# A nanobody against a cyanobacterial DUF4926 protein

Let's begin with the surface our nanobody covers: a patch of strands and neighboring loops, where exposed leucines lie among charged side chains. It belongs to a DUF4926 domain-containing protein from Cyanophyceae, and our sequence may be just one domain of it.

Here is the target: MILDIGSLVLVRYPDYAAGRLGYVEGRETGGRWLIRLNPLDKERQTLLLSLEEIDFEVLRSPQN

Here is the starting binder: QVQLVESGGGSVQAGGSLRLSCAASGSPLSYLVDGWYRQAPGKQRELVAAIDYGGEIFYADFVKGRFTISRDNAKNTVYLQMNSLKPEDTAVYYCKAFIRSSKGHREDAFYWGQGTQVTVSS

Folding the sequences together gives this model.
Amino acid sequence: MILDIGSLVLVRYPDYAAGRLGYVEGRETGGRWLIRLNPLDKERQTLLLSLEEIDFEVLRSPQN
Amino acid sequence: QVQLVESGGGSVQAGGSLRLSCAASGSPLSYLVDGWYRQAPGKQRELVAAIDYGGEIFYADFVKGRFTISRDNAKNTVYLQMNSLKPEDTAVYYCKAFIRSSKGHREDAFYWGQGTQVTVSS
């Protein structure tokens, strides 16, 4: 599996986001990645998390 | 002591349908994600579909709207409804869960079922 922008991931940490599916939105310095989660029922905005690679699992490489 | 048990596999003719089930046990554990993977002989295991606890769903491109993943949280069971089956869907189908330990993040683990054979004849 390839970790890059558009990869499908499963969040491991933090606890409040654990078990959610997300997509890699971008790369940050220090080996961190921006992970975009779709909002829950009453949330109006996408949740963005700054995670290290150990904080998520890549489920699928980017499409295209 | 978590167990994942797949069921619902079998043989069908092309165009047929099957419904796979993946049941989980282990009362002190939390389910986080259930997904379905498949592996045909000589090929690598590939993701078919995933569903998170919030209801977000992913399908692989080859599904093309033919399969539906769903979860029944009261029964700790995840389903894969497979319609319009093709011979190329022939594979062993595995369910997978990421399970949180009540004892902390370091004891979280992925669990795989033993697999259920799906065979689609032309």
């Amino acid at each position: 599996m390839i970790l890059d922008i558009g990869s499908l991931v499963l969040v491991r940490y933090p606890d409040y986001a654990a078990g959610r599916l997300g997509y890699v939105e971008g790369r940050e310095t220090g080996g961190r990645w921006l992970i975009r989660l779709n909002p829950l029922d009453k949330e109006r905005q996408t949740l963005l998390l700054s995670l290290e690679e150990i904080d998520f699992e890549v489920l699928r490489s980017p499409q295209n | 002591q978590v167990q994942l048990v797949e069921s619902g596999g079998g043989s069908v003719q092309a165009g047929g349908s099957l419904r796979l089930s993946c049941a989980a046990s282990g009362s002190p554990l939390s389910y986080l994600v259930d997904g379905w993977y498949r592996q045909a002989p000589g090929k690598q295991r590939e993701l078919v579909a995933a569903i998170d606890y919030g209801g977000e769903i992913f399908y692989a491109d080859f599904v093309k709207g033919r399969f539906t993943i769903s979860r029944d949280n009261a029964k700790n069971t995840v389903y894969l409804q497979m319609n319009s089956l093709k011979p190329e869907d022939t594979a062993v189908y595995y369910c997978k869960a990421f399970i949180r330990s009540s004892k902390g993040h370091r004891e979280d683990a992925f669990y795989w079922g033993q697999g259920t054979q799906v065979t689609v004849s032309s």

Numbering runs sequentially along each chain, with no antibody scheme. Every structure and binding outcome we discuss is a computer prediction, and none comes from an experiment. In each round, a script mutates the running best and we compare the two.

## 1. Leu32Phe

We start with Leu32Phe in the binder's CDR1, where the leucine rests against the target's Ala18 and Gly19.

For the binder carrying Leu32Phe, the predicted association is favored over the starting design, so this becomes the running best.

The ring itself only grazes Gly19. Around it, though, binder Asp34 settles against target Leu10, and binder Tyr53 forms a backbone hydrogen bond with Gly19, while binder Val33 loses its contacts. Perhaps the larger side chain helps by reseating the loops.

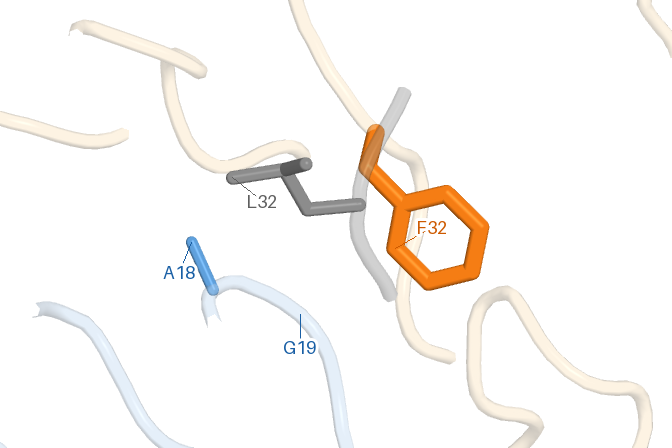
Leu32Phe beside target Ala18 and Gly19, with the old side chain gray, the new one orange and target residues blue. Dashes in these pictures mark polar contacts in a single prediction; the description keeps to bonds found in a majority of the models.

## 2. Phe98Tyr

Next is Phe98Tyr, in CDR3. The phenylalanine lies against the target's Leu10, Arg12, Ala18 and Gly19.

For this variant, predicted binding probably persists unchanged, and we keep the running best.

Of those partners, tyrosine retains only Leu10. That may be the contact that matters, with the added hydroxyl offering no net benefit.

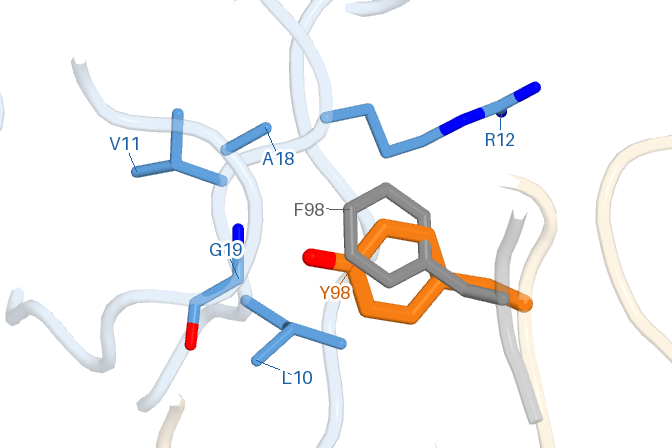
Phe98Tyr with target Leu10, Val11, Arg12, Ala18 and Gly19.

## 3. Asp52Asn+Phe110Asp

Now consider Asp52Asn+Phe110Asp. In CDR2, Asp52 sits against target Arg20 and Leu21 and hydrogen-bonds to the Leu21 backbone. In CDR3, Phe110 just brushes target Arg12.

With this pair, the modelled complex seems more loosely bound.

The binder shifts. Asn52 bonds to the target's Gly19 backbone instead, and Tyr53 loses its own bond there. Asp110 forms a salt bridge with Arg12 but approaches the target's negative Glu57. Either mutation could be responsible.

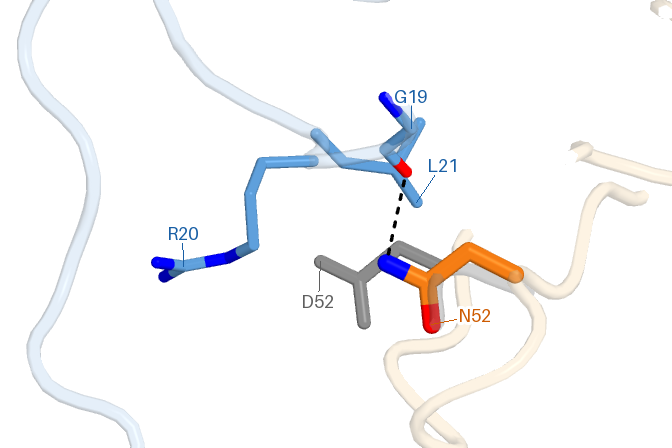
Asp52Asn with target Gly19, Arg20 and Leu21.

## 4. Ala50Leu

Ala50Leu enlarges a CDR2 residue that touches target Leu21.

In the prediction, Ala50Leu likely disfavors complex formation.

The leucine meets the same Leu21 and finds no further partner. Two leucines are chemically compatible, so I suspect the difficulty is space, which alanine may already fill.

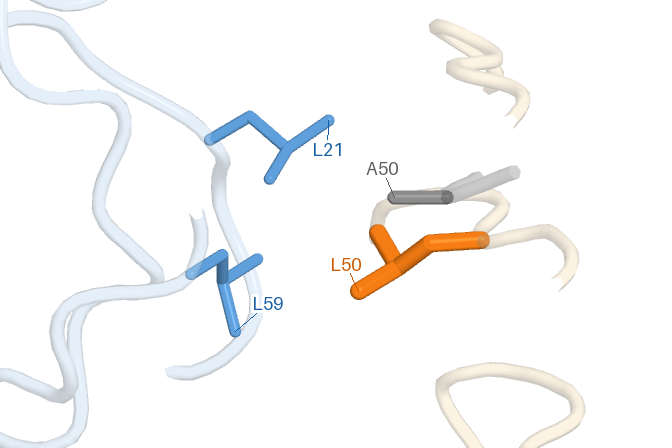
Ala50Leu with target Leu21 and Leu59.

## 5. Asp34Met

Asp34Met replaces a short, charged CDR1 side chain lying against target Leu10.

For this binder, the predicted association is strongly disfavored relative to the running best.

You might expect methionine to suit a leucine neighbor, yet the complex can no longer be placed reliably. Without trustworthy contacts, we can only guess that length or lost polarity is the problem.

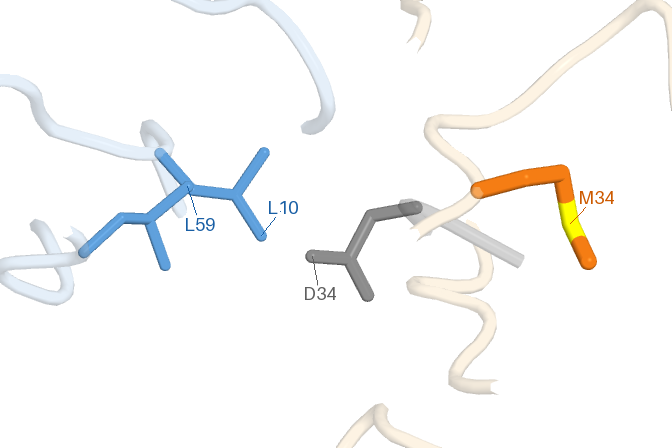
Asp34Met with target Leu10 and Leu59.

## 6. Gly54Tyr+Phe58Glu

Gly54Tyr+Phe58Glu changes CDR2 twice. Gly54 makes glancing contact with target Leu40, while Phe58 leans on target Leu8 and Arg60.

For this variant, predicted binding probably improves, and both mutations join Phe32 in the running best.

Tyr54 lies against Arg20 and Leu40, offering a broad ring where glycine had no side chain. Glu58 contacts the target's Leu8, Leu21 and Tyr23, and hydrogen-bonds to Tyr23 and Asn38. Its nonpolar stem and polar tip plausibly suit that mixed surface. Since the mutations arrive together, we cannot divide the credit.

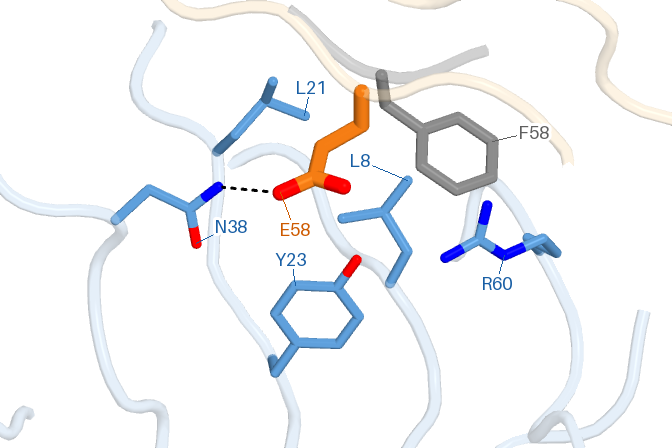
Phe58Glu with target Leu8, Leu21, Tyr23, Asn38 and Arg60.

## 7. Phe32Leu+Phe110Asp

Phe32Leu+Phe110Asp removes two rings. In the running best, Phe32 now rests on target Leu10 and Gly19, and Phe110 on target Glu57.

With these mutations, the modelled complex seems far more loosely bound.

Leu32 holds no consistent contact. Asp110 again bridges to Arg12 while sitting near Glu57, and binder Arg100 and His105 engage target Asp15. These polar gains apparently cannot cover the losses, though this round cannot tell us which mutation costs more.

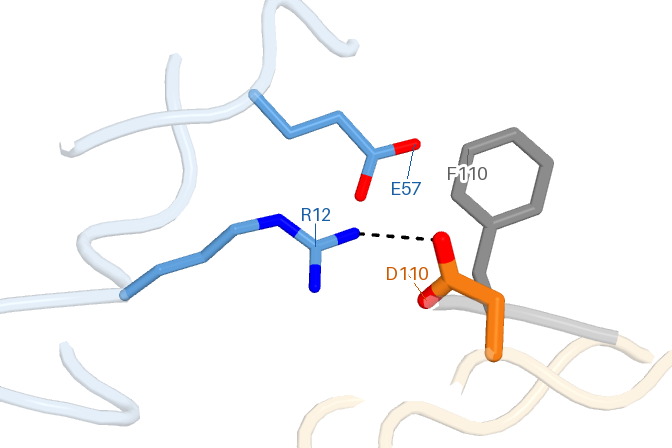
Phe110Asp with target Arg12 and Glu57.

## 8. Leu29Phe+Asp52Asn

In Leu29Phe+Asp52Asn, we pair a CDR1 leucine that has no regular target partner with the aspartate that holds the target's Leu21 backbone.

The combination likely disfavors complex formation in the model.

Phe29 finds no partner either. Asn52 switches to Gly19 again, and binder Tyr53 loses both its packing and its backbone bond there. That repetition makes position 52 the suspect.

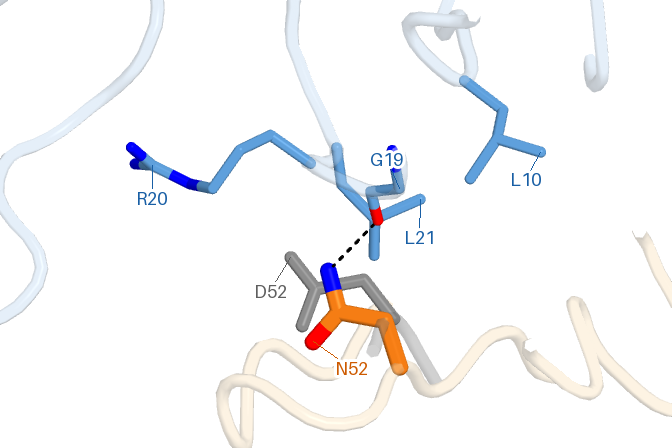
Asp52Asn with target Leu10, Gly19, Arg20 and Leu21.

## 9. Val33Phe+Phe110Asp

Val33Phe+Phe110Asp adds a ring in CDR1, where Val33 has no persistent contact, and removes the one lying on target Glu57.

For this binder, the predicted association is on par with the running best, which stays in place.

Phe33 only skims target Leu10, and binder Asp34 loses its contact there. Asp110 repeats its attraction to Arg12 and its uneasy closeness to Glu57. Gains and losses may cancel; evidently Asp110 is not always damaging.

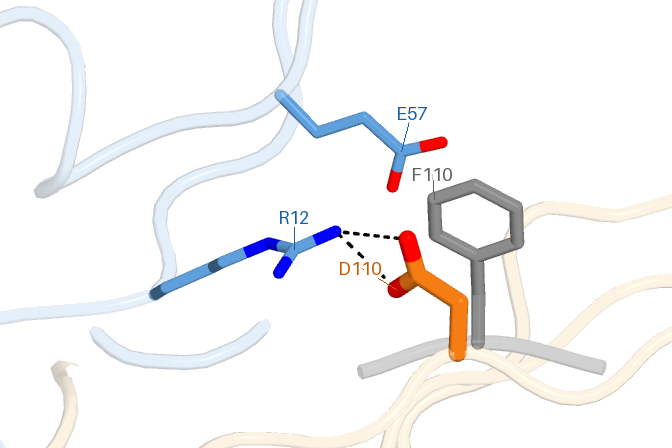
Phe110Asp with target Arg12 and Glu57.

## 10. Asp52Asn

Here is Asp52Asn alone, changing the residue that nestles against target Arg20 and Leu21.

For this variant, predicted binding probably deteriorates sharply.

Once more the hydrogen bond moves from Leu21 to Gly19, and Tyr53's backbone bond disappears. A new salt bridge from binder Glu56 to Arg20 does not rescue it. Asparagine is about the same size as aspartate, but exchanges a negative charge and an acceptor oxygen for a hydrogen-bond donor. That likely upsets the backbone pairing in all three Asn52 variants.

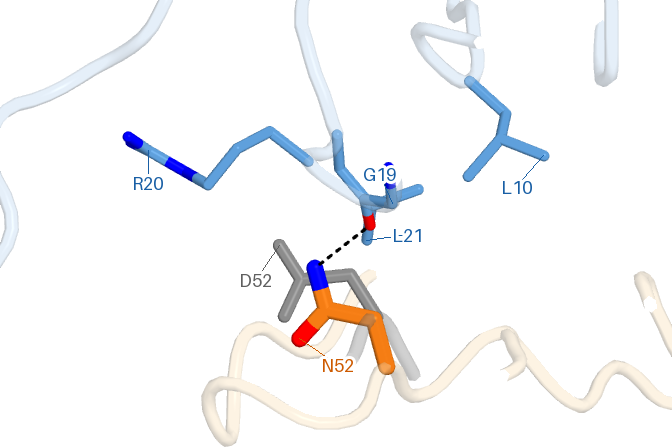
Asp52Asn with target Leu10, Gly19, Arg20 and Leu21.

## 11. Glu56Tyr

Glu56Tyr replaces a CDR2 glutamate that sits near another negative charge, the target's Asp41.

With Glu56Tyr, the modelled complex seems more loosely bound.

Tyrosine removes that pairing and settles against target Asn38. Both changes sound helpful, so the contacts do not explain this result.

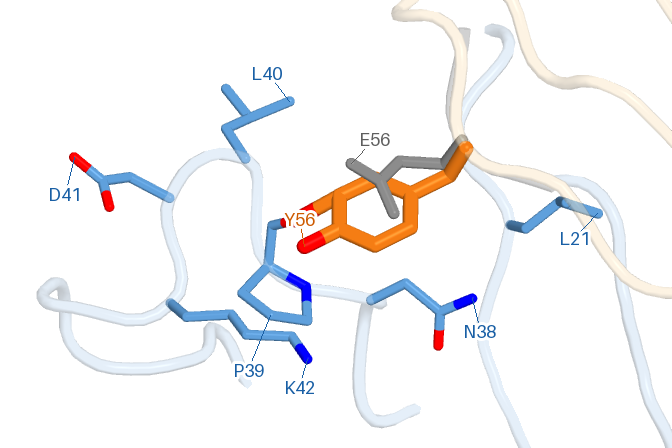
Glu56Tyr with target Leu21, Asn38, Pro39, Leu40, Asp41 and Lys42.

## 12. Leu29Phe+Phe32Leu

Leu29Phe+Phe32Leu moves a ring within CDR1, from position 32, against target Leu10 and Gly19, to position 29, which lacks a stable contact.

The swap likely disfavors complex formation in the model, and by a wide margin.

Phe29 remains unengaged, Leu32 scarcely reaches Gly19, and binder Glu58 loses target Leu21. A ring elsewhere in the loop appears to be no substitute.

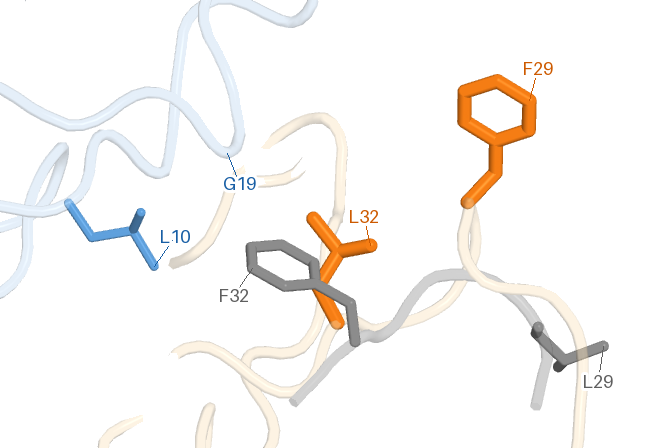
Leu29Phe+Phe32Leu with target Leu10 and Gly19.

## 13. Val33Phe

Now we take Val33Phe by itself, starting from a valine with no lasting hold on the target.

For this binder, the predicted association is disfavored relative to the running best.

Phe33 reaches target Leu10 and Leu59, so extra hydrophobic contact is not enough, and the contacts leave the loss unexplained. The tie in round 9 hints that Asp110 offsets this cost.

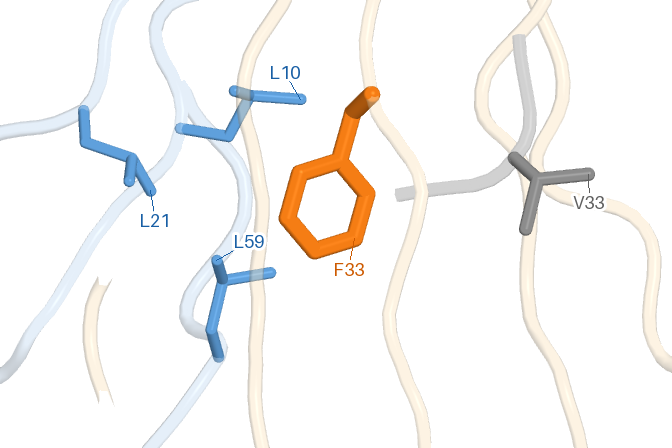
Val33Phe with target Leu10, Leu21 and Leu59, the old binder laid onto the new pose.

## 14. Tyr59Arg+Ser101Leu

Next comes Tyr59Arg+Ser101Leu. In CDR2, Tyr59 makes a backbone hydrogen bond to target Arg60; in CDR3, Ser101 lightly touches target Arg12.

For this variant, predicted binding probably deteriorates a great deal.

Arg59 keeps the backbone bond, and Leu101 has no steady partner. So small a change in contacts does not account for the drop, and we cannot assign it to either mutation.

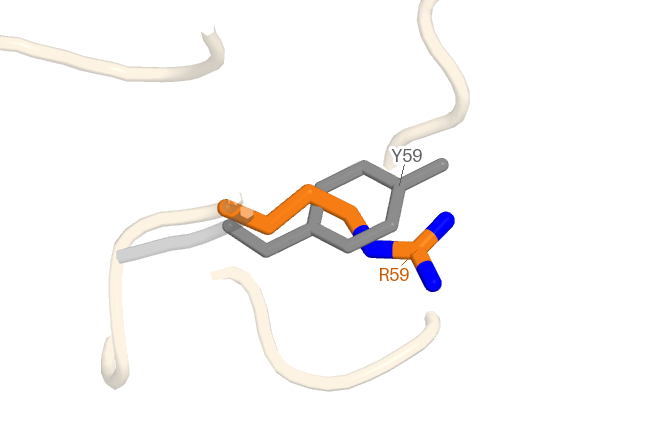
Tyr59Arg, with no target residue close enough to be drawn.

## 15. Phe32Leu

Phe32Leu alone restores the original leucine where the ring spans target Leu10 and Gly19.

With Phe32Leu, the modelled complex seems much more loosely bound.

Leucine keeps Gly19 but loses Leu10, suggesting that the ring's reach matters in this pose. This mutation could by itself explain the large losses in rounds 7 and 12.

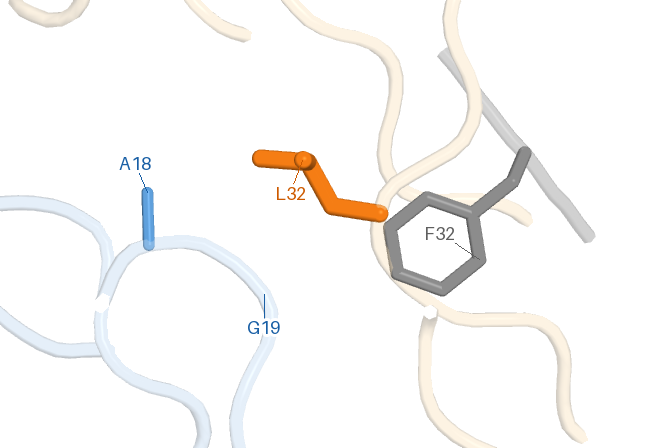
Phe32Leu with target Ala18 and Gly19, the old binder laid onto the new pose.

## 16. Phe110Tyr

Phe110Tyr adds a hydroxyl to the CDR3 ring resting on target Glu57.

In the prediction, Phe110Tyr likely disfavors complex formation.

Tyrosine keeps that contact, and binder Arg100 gains a salt bridge to target Asp15 and a hydrogen bond to the Arg12 backbone. The hydroxyl gains no hydrogen bond with the target, but the contacts offer no clear cause for the decline.

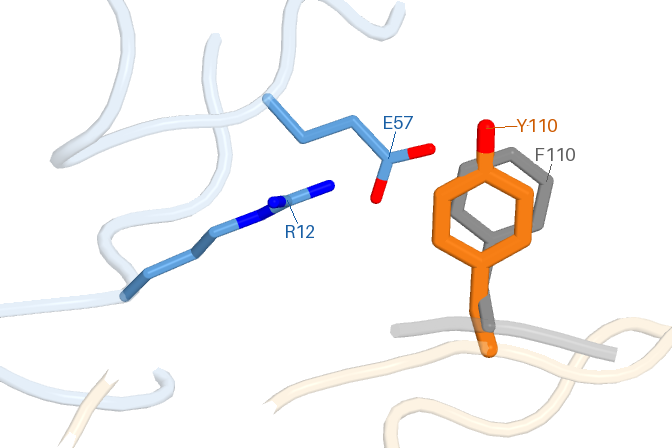
Phe110Tyr with target Arg12 and Glu57.

## What this target wants

The overall best comes from round 6 and carries Leu32Phe+Gly54Tyr+Phe58Glu. It is predicted to bind far better than the start, with moderate confidence in its interface.

Here is its sequence: QVQLVESGGGSVQAGGSLRLSCAASGSPLSYFVDGWYRQAPGKQRELVAAIDYYGEIEYADFVKGRFTISRDNAKNTVYLQMNSLKPEDTAVYYCKAFIRSSKGHREDAFYWGQGTQVTVSS

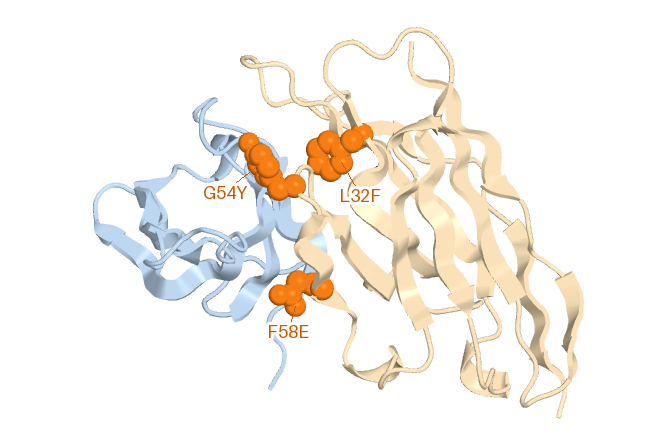
The whole final complex, with the target pale blue, the binder pale orange and side chains that differ from the start as orange spheres.

So what do the predictions favor? The clearest preferences are for phenylalanine at binder position 32, across target Leu10 and Gly19, and aspartate at 52, holding the Leu21 backbone while binder Tyr53 pairs with Gly19. They favor binder Tyr54 and Glu58 as a pair, giving a ring to target Arg20 and Leu40 and a hydrogen-bond acceptor to Tyr23 and Asn38.

In CDR3, either phenylalanine or tyrosine serves at 98, against target Leu10. Phenylalanine is preferred to tyrosine at 110, beside target Glu57, which also forms a salt bridge with binder Lys96, a position left untested.

The predictions argue against leucine at binder position 32, asparagine at 52 and the Tyr59Arg+Ser101Leu pair. They also discourage the bulkier replacements tried singly for Val33, Asp34, Ala50 and Glu56. On this surface, they favor preserving the backbone hydrogen bonds and close fit, since an added contact or salt bridge often brings no predicted gain.